Scientist: What surface does the binder cover on this target, a peptidase inhibitor family I36 protein from Streptomyces? Here are the sequences.

Target: MRVQLATLGSAAALVLALGTASAQPASAAPAAGWDRCPNGYFCIFDGVDGNGTIAWFRSGSPDLRGQSMDNRTSSYWNRNGDQWALYDGYNYGSGCFTVHSGARANLPSRFPSLDNVFSSLQKGGCG

Starting binder: SKPKEVLKELIEEFIKKGTDEAQDKLLEMIDSYGDLPKEVRKKMKKAAKKKDKKTLKELKKKHLS

Computed backbone of the complex, before any changes:
Amino acid sequence: MRVQLATLGSAAALVLALGTASAQPASAAPAAGWDRCPNGYFCIFDGVDGNGTIAWFRSGSPDLRGQSMDNRTSSYWNRNGDQWALYDGYNYGSGCFTVHSGARANLPSRFPSLDNVFSSLQKGGCG
Amino acid sequence: SKPKEVLKELIEEFIKKGTDEAQDKLLEMIDSYGDLPKEVRKKMKKAAKKKDKKTLKELKKKHLS
Repeated sequence: MRVQLATLGSAAALVLALGTASAQPASAAPAAGWDRCPNGYFCIFDGVDGNGTIAWFRSGSPDLRGQSMDNRTSSYWNRNGDQWALYDGYNYGSGCFTVHSGARANLPSRFPSLDNVFSSLQKGGCG
Repeated sequence: SKPKEVLKELIEEFIKKGTDEAQDKLLEMIDSYGDLPKEVRKKMKKAAKKKDKKTLKELKKKHLS
């Protein structure tokens, strides 16, 4: 799991240390939008249309404060092969919302009452 | 829980409005909401597809209160 902060005129900061000891610059990486979500990962964003602060996951997080994304998810894209469960409580608690593989949505437009409410998430769906 | 509240709201919206958009959102939320027993989800989805508002109201009262 990784947290990448993107600087897009919001409070987000771009983290340039994406790589290895390689001398090649990472400056070609997209600064905004959906394409920042790596193939094979589940991604959440604090803006719509894949904008703002991004976090991506292969297995999950019991507490999105660890990624500075607690109560901040406004869009998501599931580029992972499995279903994912998003919870409005910590430690996979309280209500659960399943995001199917390939699903991509803006919460304010599709389910506005779920905007900025998720506190944990994990691979495997709600059940 | 917030997902539970959203499902309740979408049932009420569909009962009130009956639009294709309300039905589509409701069906997606029935599939996404995680705390329904398998048989309840099946009944609720069937009721939504058939526009069976009476059954949806009963299922909401029984399982989402």

Colleague: It covers a hydrophobic patch formed by the target's Phe97, Phe111 and Leu114, flanked by Asp88, Arg110 and the exposed backbone of Cys96 and Thr98. The binder uses its first two helices and the loop after them. All structures and outcomes here are model predictions, untested by experiment.

Scientist: With the starting binder as the template, what does Leu10Pro + Glu28Leu do?

Colleague: Predicted affinity falls sharply, and the mutant cannot be placed reliably. In the template, Leu10 rests against the target's Phe111, and Glu28 forms a salt bridge with Arg110. Proline may distort the first helix, and leucine cannot pair with arginine.

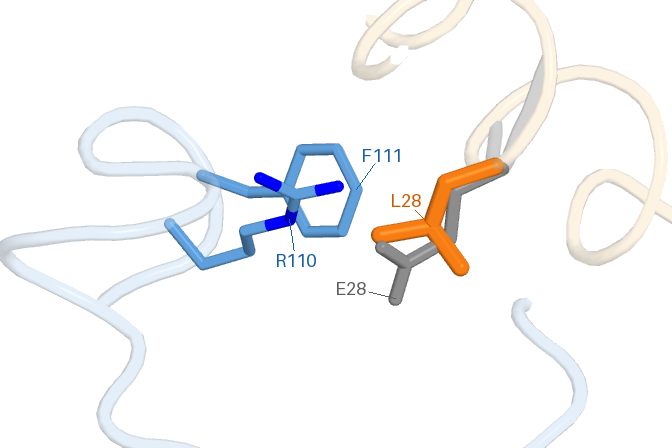
Glu28Leu overlaid on the template's pose near Arg110 and Phe111, with the old side chain gray, the new one orange and target residues blue. Dashes in these pictures mark polar contacts in a single prediction; a bond that most other predictions lack is treated as absent in the text.

Scientist: What about Glu28Trp + Gly34Ile?

Colleague: The modelled interaction gets much weaker, with no dependable pose. Tryptophan also removes the charge facing Arg110. The binder's loop residue Gly34 makes a backbone hydrogen bond with the target's Cys96, and branched isoleucine may not fit there.

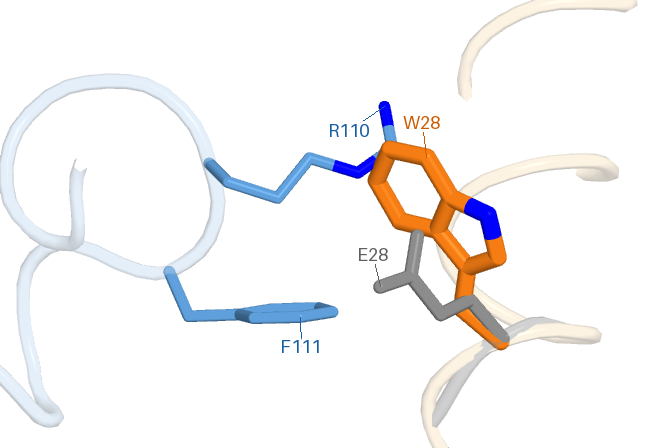
Glu28Trp overlaid on the template's pose near Arg110 and Phe111.

Scientist: And Lys2Glu + Val6Phe, in the first helix?

Colleague: That mutant is far less likely to bind, by the model, and its position is uncertain. Glutamate could repel the target's Asp88, which Lys2 lies against, while phenylalanine could crowd Ser113 and Leu114, where Val6 sits.

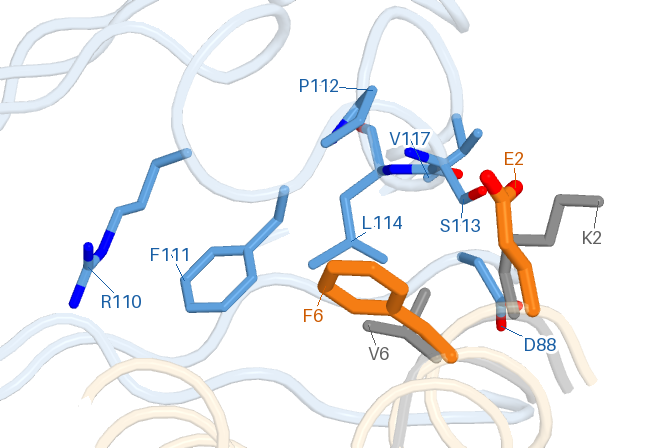
Lys2Glu + Val6Phe overlaid on the template's pose near Asp88, Ser113, Leu114 and Val117.

Scientist: How does Leu10Lys + Ser32Asn fare?

Colleague: The modelled interface deteriorates badly, leaving no clear pose. Ser32 lies against the target's Phe97 and hydrogen-bonds with Thr98, an arrangement the larger asparagine may disturb. Lysine also brings a charge close to hydrophobic Phe111.

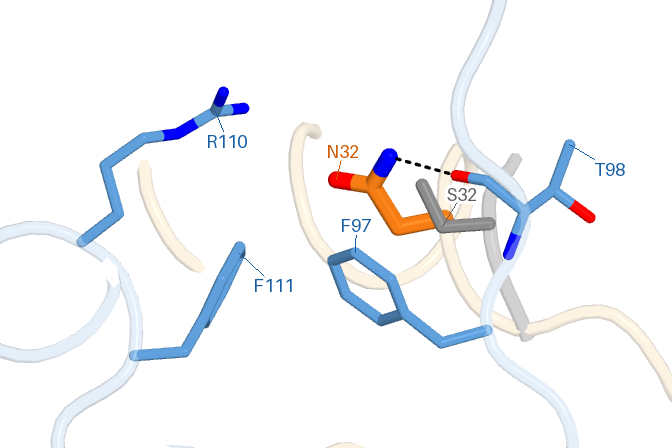
Ser32Asn with the target's Phe97 and Thr98.

Scientist: What comes of Pro3Phe + Leu59Phe?

Colleague: It is expected to be a much weaker binder. Phe3 keeps proline's contacts with the target's Asp88, Gly95, Cys96 and Leu114, and adds Phe97 and Phe118. But Lys2 loses its backbone hydrogen bond to Asp88, Val6 leaves Ser113, and Met29 leaves Leu114, so the ring may wedge its neighbours away. Position 59, in the fourth helix, has no lasting target contact either way.

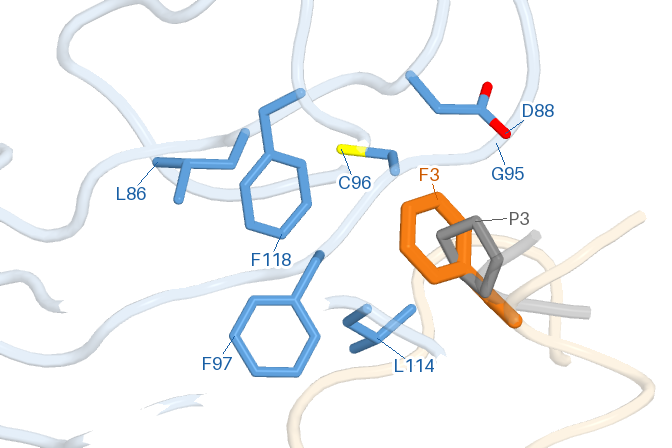
Pro3Phe with the target's Asp88, Phe97, Leu114 and Phe118.

Scientist: And Pro3Thr + Leu10Phe?

Colleague: Predicted affinity falls steeply, and the model cannot settle on a placement. Threonine brings a hydroxyl close to the target's Leu114, and phenylalanine adds bulk where Leu10 meets Phe111. Either could be responsible.

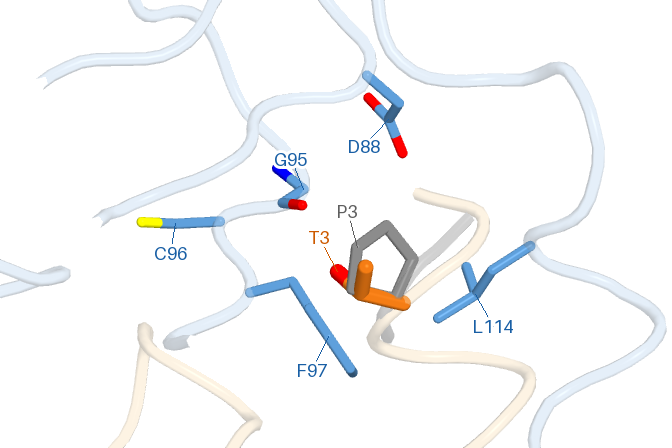
Pro3Thr with the target's Asp88, Gly95, Cys96 and Leu114.

Scientist: What if the pair is Pro3Thr + Tyr33Leu?

Colleague: The modelled interaction gets far weaker. Of proline's partners, Thr3 keeps only Gly95, and the binder's Lys2 slips off Leu114. Loop position 33 just grazes the target's Cys96 before and after, so I suspect the polar threonine, though it isn't isolated.

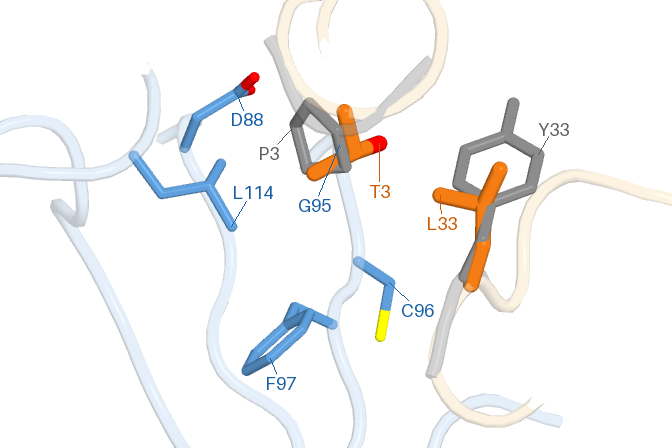
Pro3Thr + Tyr33Leu with the target's Gly95, Cys96 and Leu114.

Scientist: How about Glu28Thr + Tyr33His?

Colleague: By the model, it is much less likely to bind, and no pose is trustworthy. Short, neutral threonine cannot replace the salt bridge to the target's Arg110. Tyr33 hardly meets the target, but might support the binder's own loop.

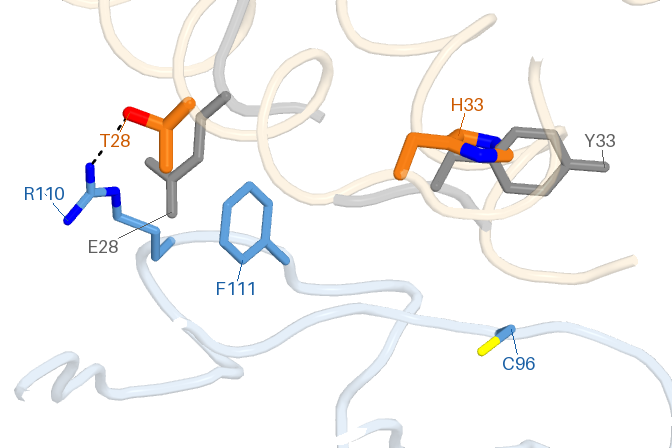
Glu28Thr + Tyr33His with the target's Cys96, Arg110 and Phe111.

Scientist: What does Met29Tyr + Asp31Ser do in the second helix?

Colleague: The modelled interface deteriorates severely, and the placement becomes unreliable. Flexible Met29 nestles among the target's Phe97, Phe111 and Leu114, where a rigid ring with a hydroxyl may fit poorly. Asp31 only brushes His100, making it the less obvious cause.

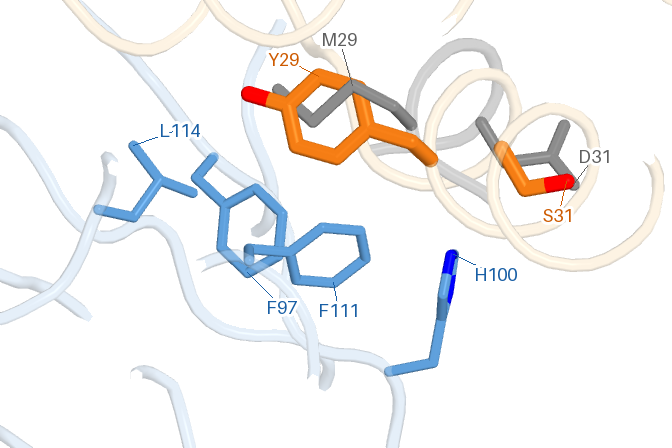
Met29Tyr + Asp31Ser with the target's Phe97, His100, Phe111 and Leu114.

Scientist: And Glu28Arg + Tyr33Ala?

Colleague: A far weaker binder is expected, again without a reliable pose. Arginine would face the like charge of the target's Arg110, and alanine strips the loop of its ring. Each Glu28 replacement so far removes the acid, which suggests it matters, but each comes with another mutation.

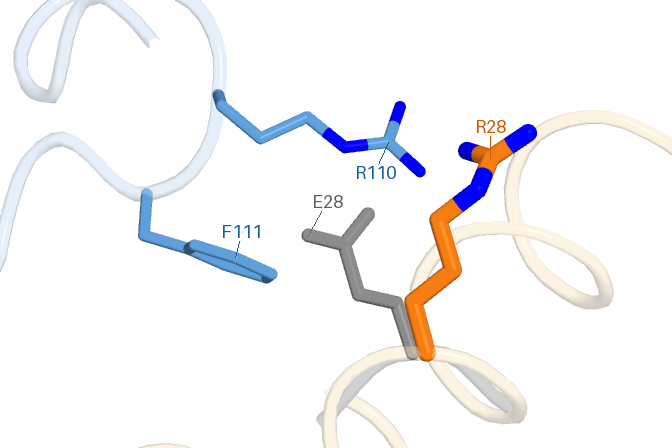
Glu28Arg overlaid on the template's pose near Arg110 and Phe111.

Scientist: What happens with Pro3Val + Asp35Asn?

Colleague: Predicted affinity rises, and this mutant becomes the template. Val3 keeps proline's contacts, reaches the target's Phe97 and makes a backbone hydrogen bond to Asp88, plausibly through the amide hydrogen that proline lacks. Valine is shaped like threonine but has a nonpolar side chain. In the loop, Asn35 hydrogen-bonds to the backbone of Cys96, which Asp35 only skimmed. Lys2 gives up Leu114, and Ser32 loses its side-chain bond to Thr98. Either mutation could carry the gain.

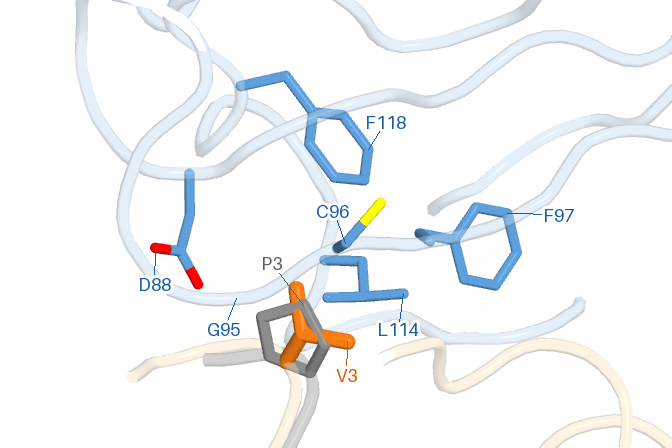
Pro3Val with the target's Asp88, Gly95, Cys96, Phe97 and Leu114.

Scientist: On that template, what about Leu10Ile + Tyr33Arg?

Colleague: The modelled interaction gets much weaker. Ile10 still meets the target's Phe111, Arg33 remains at the fringe of Cys96, and the binder's Met29 loses Leu114. These small shifts don't explain so large a drop.

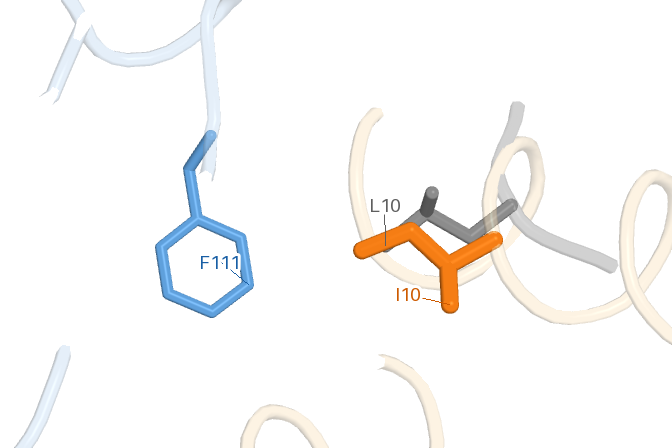
Leu10Ile with the target's Phe111.

Scientist: And Ser1Gly + Glu9Val?

Colleague: It is far less likely to bind, by the model. Ser1 rests on the target's Ser94, which glycine scarcely reaches. Glu9 hydrogen-bonds to Ser113 in this template, and valine's side chain cannot. The binder's Ser32 also loses a backbone bond to Thr98, so the rim may loosen in several places.

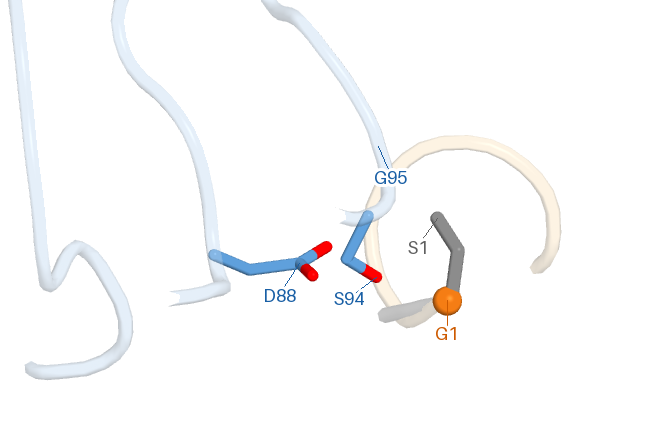
Ser1Gly with the target's Asp88, Ser94 and Gly95.

Scientist: How does Leu10Thr + Lys60Ala turn out?

Colleague: The modelled interface improves, so both mutations join the template. Thr10 makes only glancing contact with the target's Phe111, but Val6 now reaches that ring, and Asp31 gains a hydrogen bond to His100. Met29 loses Leu114 here too, so that loss is tolerable. A smaller residue at position 10 may let the helices settle differently. Position 60 stays clear of the target, though an indirect effect is possible.

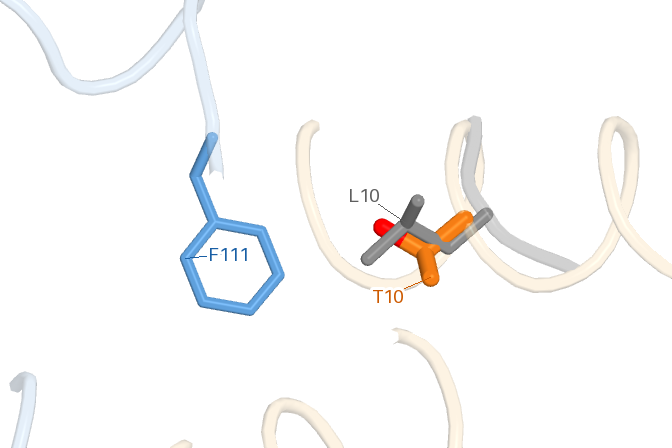
Leu10Thr with the target's Phe111.

Scientist: What follows from Lys2Tyr + Gly34Ala?

Colleague: Predicted affinity falls a long way. Tyr2 keeps lysine's contacts with the target's Asp88 and Val117, but Ala34 trades the backbone bond with Cys96 for contact with Cys126. Although Lys25 gains a bond to the target's Ser109, Val3 stops pressing against Asp88, Asp31 releases His100, and Ser32 loses a backbone bond to Thr98. Even a methyl group may displace this loop.

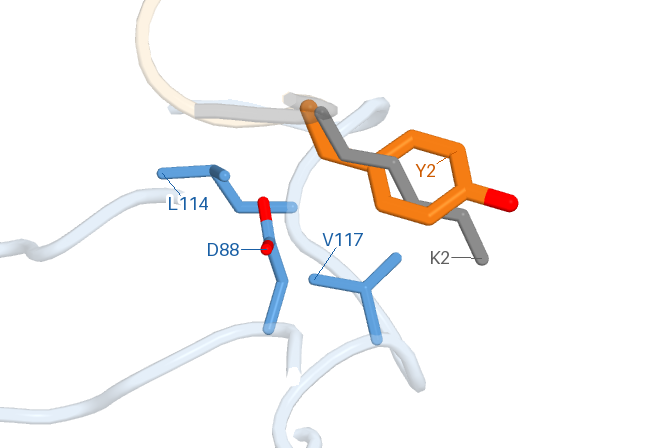
Lys2Tyr with the target's Asp88, Leu114 and Val117.

Scientist: What about Asp24Asn + Lys25Glu?

Colleague: This is expected to be a much weaker binder. Neutral Asn24 loses aspartate's salt bridge to the target's Arg110. Lys25 lies along that arginine, whereas Glu25 hardly reaches it despite the complementary charge. The Asp31 bond to His100 also disappears.

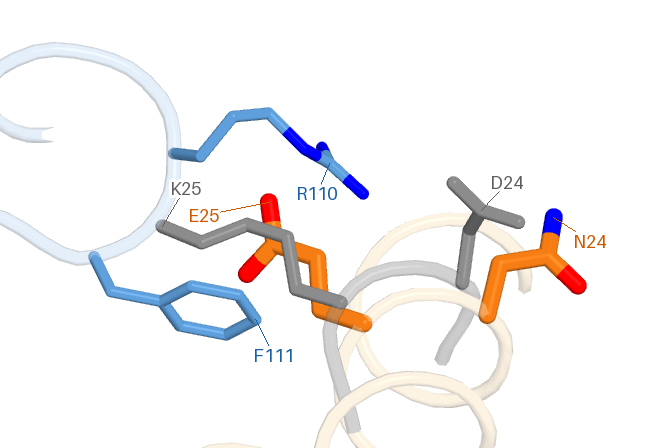
Asp24Asn + Lys25Glu with the target's Arg110 and Phe111.

Scientist: And Glu9Lys + Lys25Ala?

Colleague: The modelled interface deteriorates greatly. Lys9 still hydrogen-bonds to the target's Ser113, but Ala25 has little contact with Arg110, and Asp31 again loses His100. Lysine's long side chain at position 25 may help seat the helix, though the charge reversal at position 9 could also contribute.

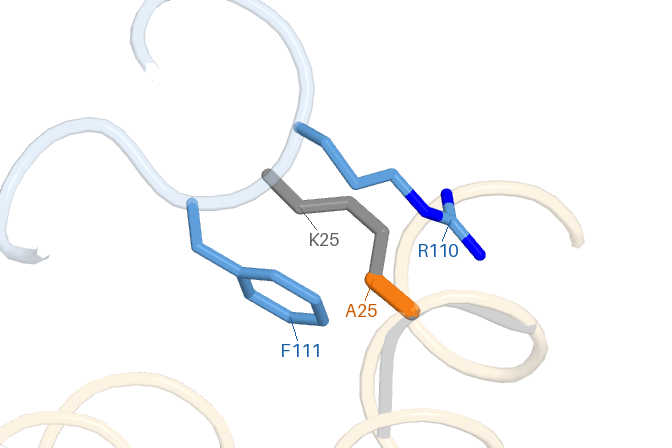
Lys25Ala with the target's Arg110 and Phe111.

Scientist: Which design comes out best overall?

Colleague: The one carrying Pro3Val + Leu10Thr + Asp35Asn + Lys60Ala. It is expected to be a far stronger binder than the start, and its interface is predicted with confidence.

Final binder: SKVKEVLKETIEEFIKKGTDEAQDKLLEMIDSYGNLPKEVRKKMKKAAKKKDKKTLKELAKKHLS

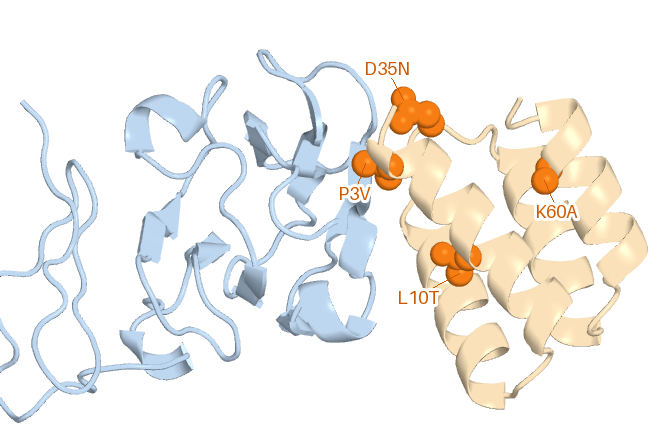
The final complex, with the target pale blue, the binder pale orange and side chains that differ from the start as orange spheres.

Scientist: So what does this target want from a binder?

Colleague: The mutations come in pairs, so single-position lessons are inferences. The predictions favor modest hydrophobic side chains, the binder's Val3, Val6 and Met29, over the target's Phe97, Phe111 and Leu114, with a small threonine nearby at position 10. They favor the acids Asp24 and Glu28 facing Arg110, with Lys25 alongside. Along the target's strand from Cys96 to Thr98, they favor small Ser32 and Gly34 for backbone pairing, and Asn35 as a hydrogen-bond donor. At the rim, the binder's Ser1, Lys2, Glu9 and Asp31 meet the target's Ser94, Asp88, Ser113 and His100, respectively.

The predictions argue against aromatic rings at positions 3, 6 and 29, a polar side chain at 3, any side chain at 34, and removing the acids opposite Arg110. Tyr33 also seems worth keeping, since every mutant replacing it fares much worse in the model, although it hardly contacts the target.